The target was a ribokinase from Comamonadaceae: MSPTFSSRPAAPRIVVLGSLNMDLVLRVPHAPAAGETLLGRSFATIPGGKGANQAVSCAREGAQVRMIGCVGDDDHGRALRQALERDGIDTGALRTDAAEPTGTALIMVEDSGQNRIVMIAGANAGVDLDAADLRTRLEGVAFLVTQFETPMAQVERAIAVAHEAGCKVLLNPSPVQAIAEPLWPKIDTLVVNEIEARKVSVAQIALAWLLHQPVVTSVIIGAKRVDQLDDNIAATA

The starting minibinder was: MRLRIGPGGRLEIDDDDDDDDDDRDLLLAAIMVIADDFEDADVTAKLVEETPDFRIYEVTIKDEKTGEIEIFIVILFRR

Co-folded model of the target and the binder:
Amino acid sequence: MSPTFSSRPAAPRIVVLGSLNMDLVLRVPHAPAAGETLLGRSFATIPGGKGANQAVSCAREGAQVRMIGCVGDDDHGRALRQALERDGIDTGALRTDAAEPTGTALIMVEDSGQNRIVMIAGANAGVDLDAADLRTRLEGVAFLVTQFETPMAQVERAIAVAHEAGCKVLLNPSPVQAIAEPLWPKIDTLVVNEIEARKVSVAQIALAWLLHQPVVTSVIIGAKRVDQLDDNIAATA
Amino acid sequence: MRLRIGPGGRLEIDDDDDDDDDDRDLLLAAIMVIADDFEDADVTAKLVEETPDFRIYEVTIKDEKTGEIEIFIVILFRR
């Protein structure tokens, strides 16, 4: 059965700004100790990166998706671009960096089920947006979707341009980093990952948001609830 | 709100008593973004907090085949 958006009057247009990685997945008995050489069980390369994964998810649900990001001039970058194109994603704004390799994630999956991950940003660190070009690409776009796996200054620029253009902003603030105060009024939807949802009170998330509203922040700081919020905010800073 | 991810990954809405179409579109976009890897899953979006400035939903996705449950917090800001 085809994705649900193809049966609606108009499929939403979505722009995703984010990372692309080739995930290098090793299955091992255990992580090697210092100086140890061991035999792994298997190796696989899997397209990944939060940006690319979210773009693919939206496209498979029937949205019209454009990916903004950066890959290297290498086999991984070409494979990642082709994978997006196979899902019908517009890669015209996906840049190729001549100097940096495509981002990678080395993932060790132990027999115990534990994962150990090393990330190399590579070309993802080279994302560099032109505001006028981005403004053009956001015309008629319902949602800008972004995360914290590309340079923060570029994420902030994209959010600002989308907000000015009337494009809704969906932010997945992962990996955990502080959200700069000027960004909060520009975010329409915030999505918090599974781990945080299991460990953090919903009330604490709401109070963190209220602390970034100037008039409300003055009222809250006058009360004795700042210590609880500081613990959660410090974890994200 | 209740939704289902049906055969082939299609989102289907079962509950429609909310008159605010903007909140509904934002919530659906959030679910679409986080629902990768699910086919044949039940999705429940439950409003757990509401103020004039924001609404907070707990979104639960239960894979019908594996029984795996994923929980997300989605915050919709009102401007």

All structures and outcomes described here were predicted by computation, and none was measured.

## Candidate 1: positions 10 and 26

When R to K at position 10 and L to D at position 26 were applied to the starting binder, predicted binding strengthened. Position 10 stayed at the fringe of the interface. In the binder's helix, L26 had rested against target F143, whereas D26 formed a salt bridge with target K168. That charge pairing probably explained the gain, although neither substitution was tested alone. This candidate became the reference, the design on which further substitutions were made and judged.

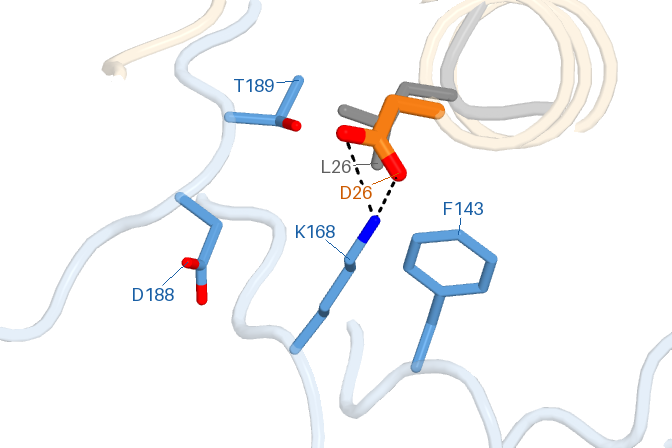
L to D at position 26 near target F143 and K168, with the old side chain gray, the new one orange and target residues blue. These views use one predicted model apiece and draw its polar contacts as dashes; the discussion ignores those that don't recur across predictions.

## Candidate 2: position 55

Under R to K at position 55, the modelled interaction was essentially unaffected. Both side chains were positive, and neither made lasting contact with the target from the binder's fourth strand. The reference stood.

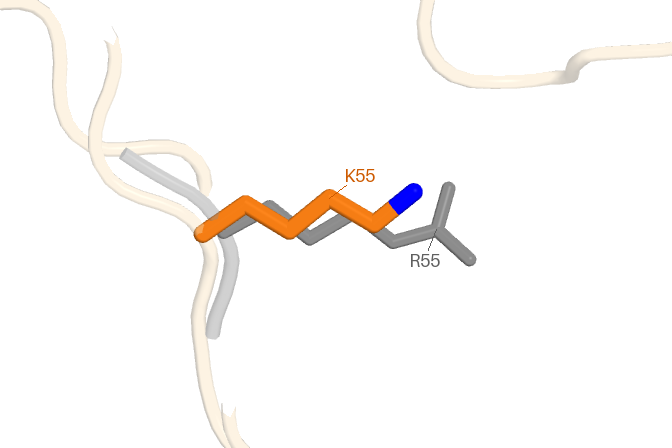
R to K at position 55, with no target residue near enough to draw.

## Candidate 3: positions 32, 74 and 77

With M to R at position 32, V to Y at position 74 and F to R at position 77, the binder was predicted to bind far less avidly. Binder M32 had lain against target P12, C58 and E61, and binder F77 against target W184, I187 and D188, while position 74 made only glancing contact. The candidate could not be placed reliably on the target and was dropped. Putting charges into two largely nonpolar contacts was a plausible but unproven cause.

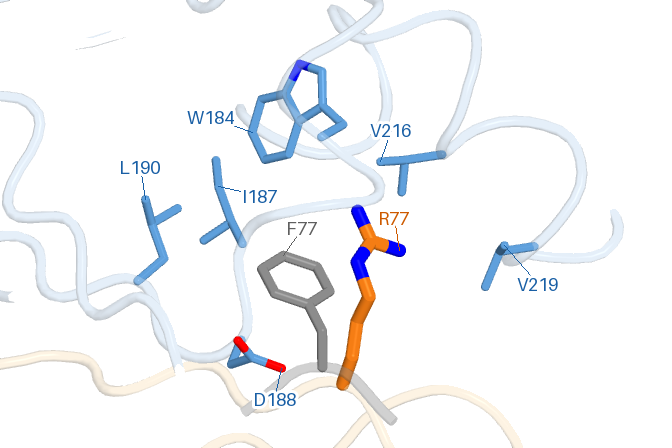
F to R at position 77, overlaid on the reference's pose near target W184, I187 and D188.

## Candidate 4: positions 12 and 25

For predicted binding, E to Q at position 12 with D to E at position 25 was neutral. Position 12 stayed off the interface. The binder's longer E25 reached target F143 more fully, but binder F54 lost target L210 as the pose shifted. Neither substitution was kept.

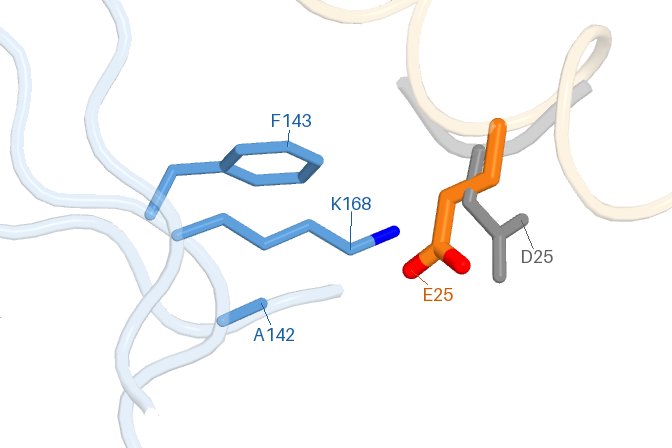
D to E at position 25 near target F143 and K168.

## Candidate 5: positions 12, 29 and 58

Computed binding after E to Q at position 12, A to T at position 29 and E to D at position 58 was about the same. Threonine met target F143 just as alanine had, and the binder's shorter D58 let go of target V202 without evident cost. The reference was retained.

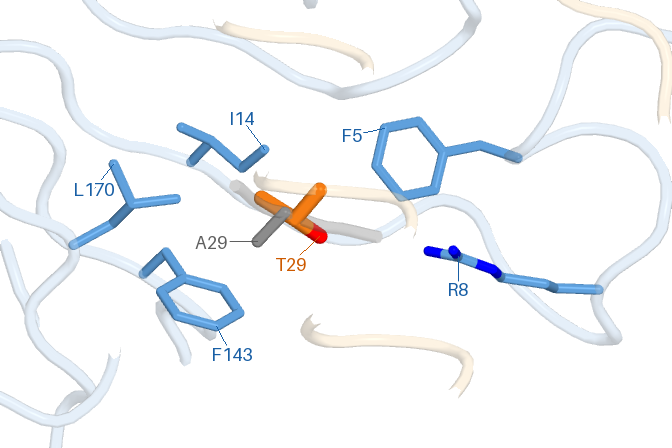
A to T at position 29 near target F143 and L170.

## Candidate 6: positions 75 and 79

When I to K at position 75 and R to N at position 79 were applied, predicted binding weakened. Position 79 had no stable contact either way, which pointed to position 75 in the binder's fifth strand. Lysine kept the backbone hydrogen bond with target L190 and added bonds to the backbone of target L210 and L211, but lost isoleucine's packing against L190. The polar bonds probably did not repay that loss, and the candidate was discarded.

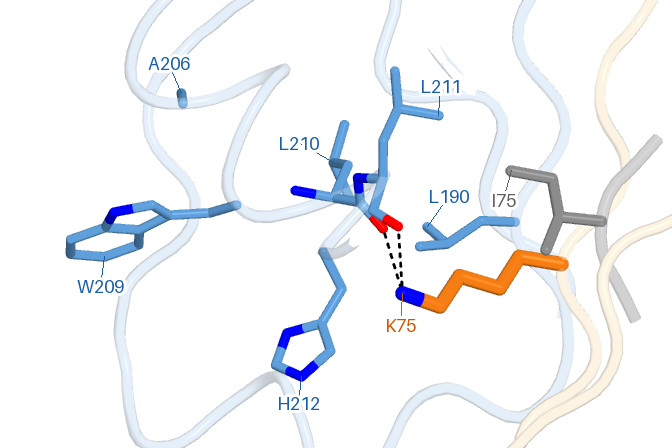
I to K at position 75 near target L190, L210 and L211.

## Candidate 7: positions 29, 32 and 74

Under A to M at position 29, M to I at position 32 and V to R at position 74, the modelled interaction was disfavoured. Binder M29 reached more of the target's nonpolar surface, and binder R74 made a backbone hydrogen bond with target V192. However, binder positions 32 and 36 lost their hydrogen bonds to target S57, and binder L76 left target T189. No single substitution could be blamed, and none was kept.

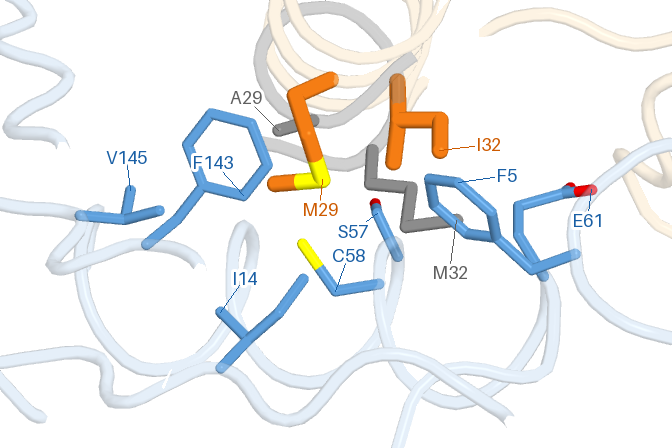
M to I at position 32 and A to M at position 29 near target S57, C58 and F143.

## Candidate 8: positions 10, 25 and 32

With K to R at position 10, D to G at position 25 and M to A at position 32, the binder was expected to bind much as before. Binder R10 bonded to the backbone of target R60, and position 25 still only grazed target F143. Binder A32 held on to target S57 and C58, suggesting that methionine's full length was dispensable. The reference stayed.

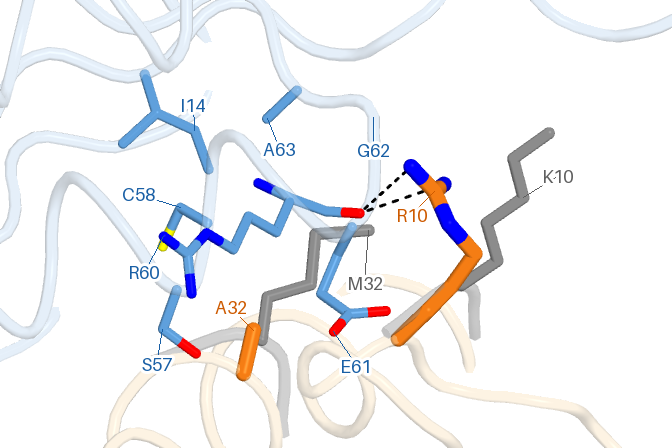
M to A at position 32 and K to R at position 10 near target S57, C58 and R60.

## Candidate 9: position 56

For computed binding, I to F at position 56 was neutral. This fourth-strand side chain moved from target A206 to target V202, apparently an even trade of nonpolar contacts. It was not carried forward.

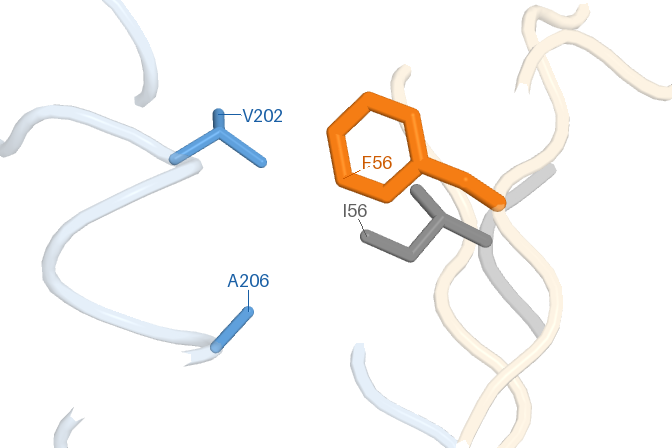
I to F at position 56 near target V202 and A206.

## Candidate 10: positions 33, 76 and 77

Predicted binding after V to I at position 33, L to W at position 76 and F to M at position 77 was little changed. Binder I33 exchanged target V145 for V191, while the bulky W76 only brushed target T189. Binder M77 traded target W184 and I187 for W209 but kept its backbone bond to target D188. These nonpolar replacements seemed tolerated, but the reference stood.

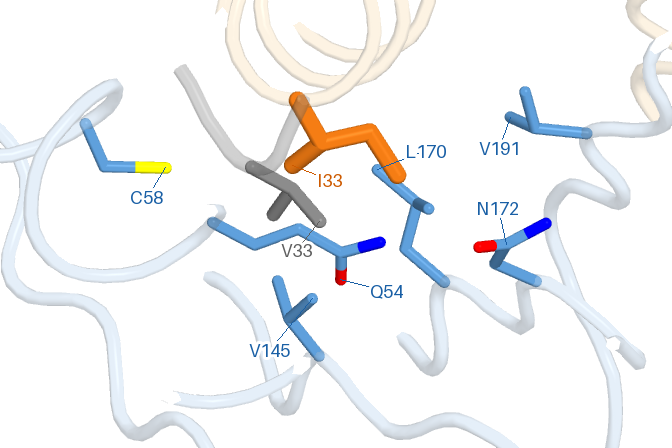
V to I at position 33 near target Q54, L170 and V191.

## Candidate 11: position 29

When A to L at position 29 was applied, modelled binding strengthened. Alanine had touched only target F143, whereas leucine also reached target V145 and L170. It likely filled a hydrophobic hollow that alanine had left partly empty. This lone substitution gave the new reference.

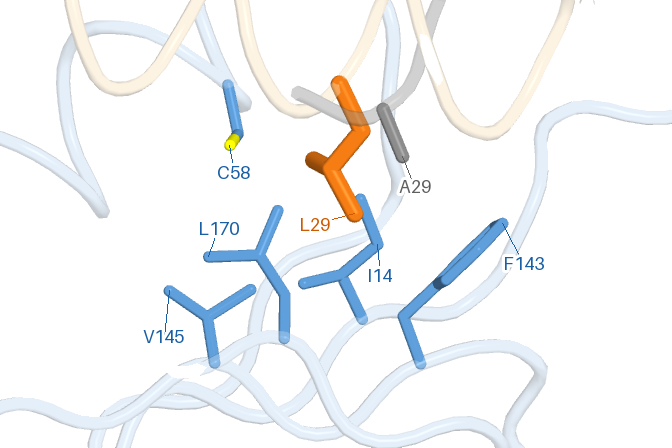
A to L at position 29 near target F143, V145 and L170.

## Candidate 12: position 29

Under L to R at position 29, the predicted interaction was disfavoured. Arginine still met target F143, but lost V145 and L170 and brought its positive charge close to target K168. Lost packing and repulsion probably both contributed, so size alone did not appear sufficient here. Leucine stayed.

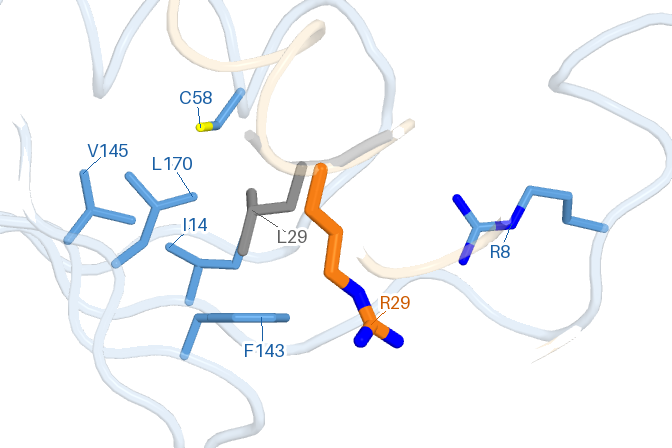
L to R at position 29 near target F143, V145 and L170.

## Candidate 13: positions 36, 53 and 72

With D to S at position 36, D to G at position 53 and F to Y at position 72, the binder was predicted to bind more avidly. Binder S36 touched target Q54 as well as N53, binder G53 grazed target W209, and binder Y72 lay against target V192 as well as N193. The shifted pose also brought binder I75 and F77 onto target I205. Closer overall seating may have explained the gain, though no substitution was isolated. All three entered the reference.

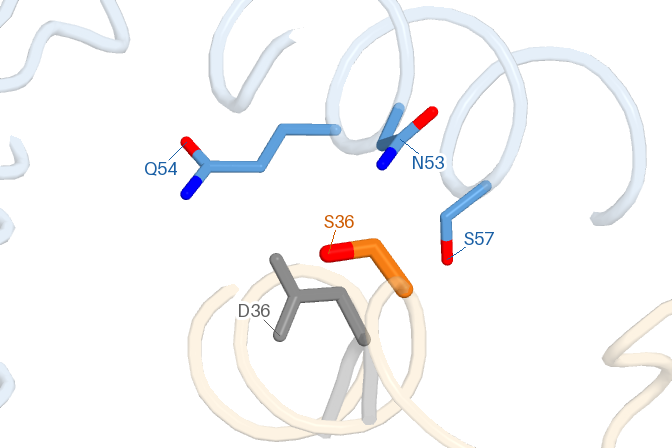
D to S at position 36 near target N53, Q54 and S57.

## Candidate 14: position 71

For modelled binding, I to T at position 71 was neutral. Threonine added some packing against target E194, but the existing hydrogen bond to that residue ran between backbones, so either side chain could support it. Isoleucine was retained.

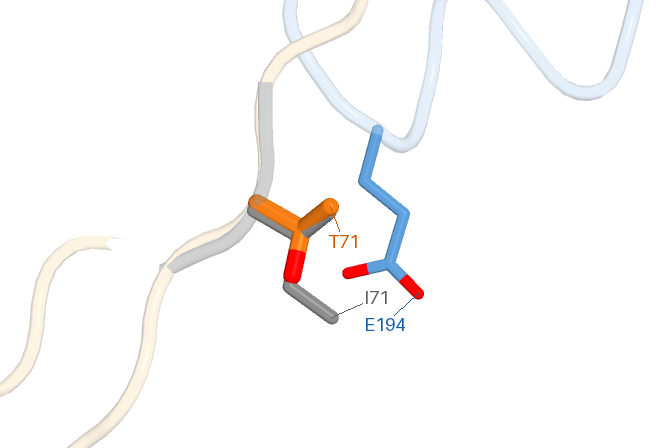
I to T at position 71 beside target E194.

## Candidate 15: positions 11, 25 and 72

Computed binding after L to I at position 11, D to G at position 25 and Y to F at position 72 was about the same. Binder I11 kept its contacts with target E61, as did binder F72 with target V192 and N193, hinting that the tyrosine hydroxyl mattered little. Binder G25 gave up target F5 and a salt bridge with target R8 at no apparent cost. The reference stood.

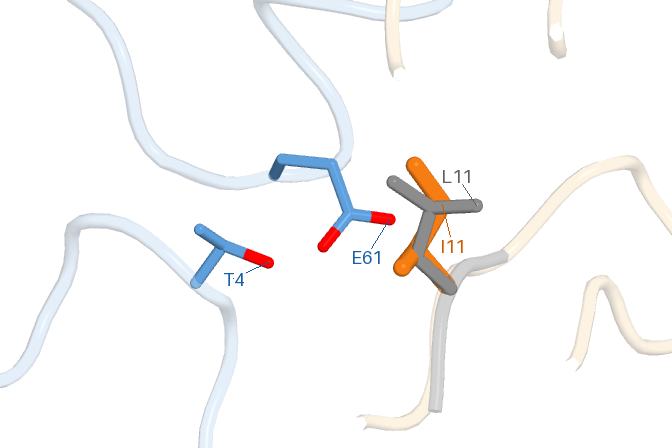
L to I at position 11 near target T4 and E61.

## What the predictions favoured

The best design was candidate 13, predicted to bind far better than the start: MRLRIGPGGKLEIDDDDDDDDDDRDDLLLAIMVIASDFEDADVTAKLVEETPGFRIYEVTIKDEKTGEIEIYIVILFRR

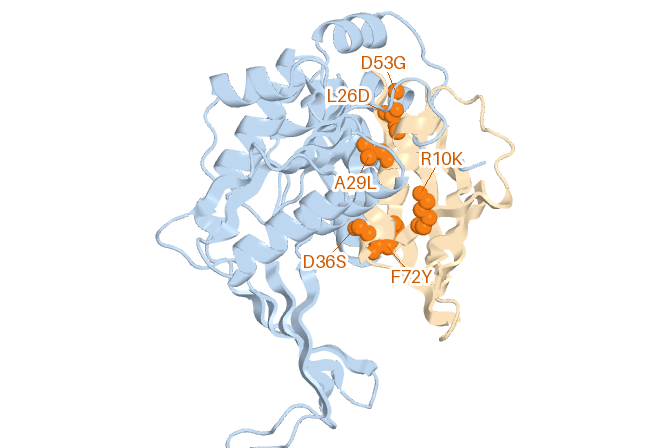
The whole final complex, with the target pale blue, the binder pale orange and side chains that differ from the start as orange spheres.

This binder carried K10, D26, L29, S36, G53 and Y72, and engaged the target mainly through its helix and fifth strand. On the helix, the predictions favoured leucine at position 29 against target F143, V145 and L170. Methionine there appeared only in a losing combination. With less certainty, they favoured an acidic residue at 26 facing target K168 and a small polar one at 36, with nonpolar side chains retained at 32 and 33.

The fifth strand paired its backbone at positions 71, 73, 75 and 77 with target E194, V192, L190 and D188. Here the predictions favoured hydrophobic side chains at 75 and 77, and accepted either phenylalanine or tyrosine at 72.

The clearest thing to avoid was arginine at binder position 29. Positive charges at 32, 75 or 77 and large residues at 74 also accompanied weaker predicted binding, though always alongside other substitutions.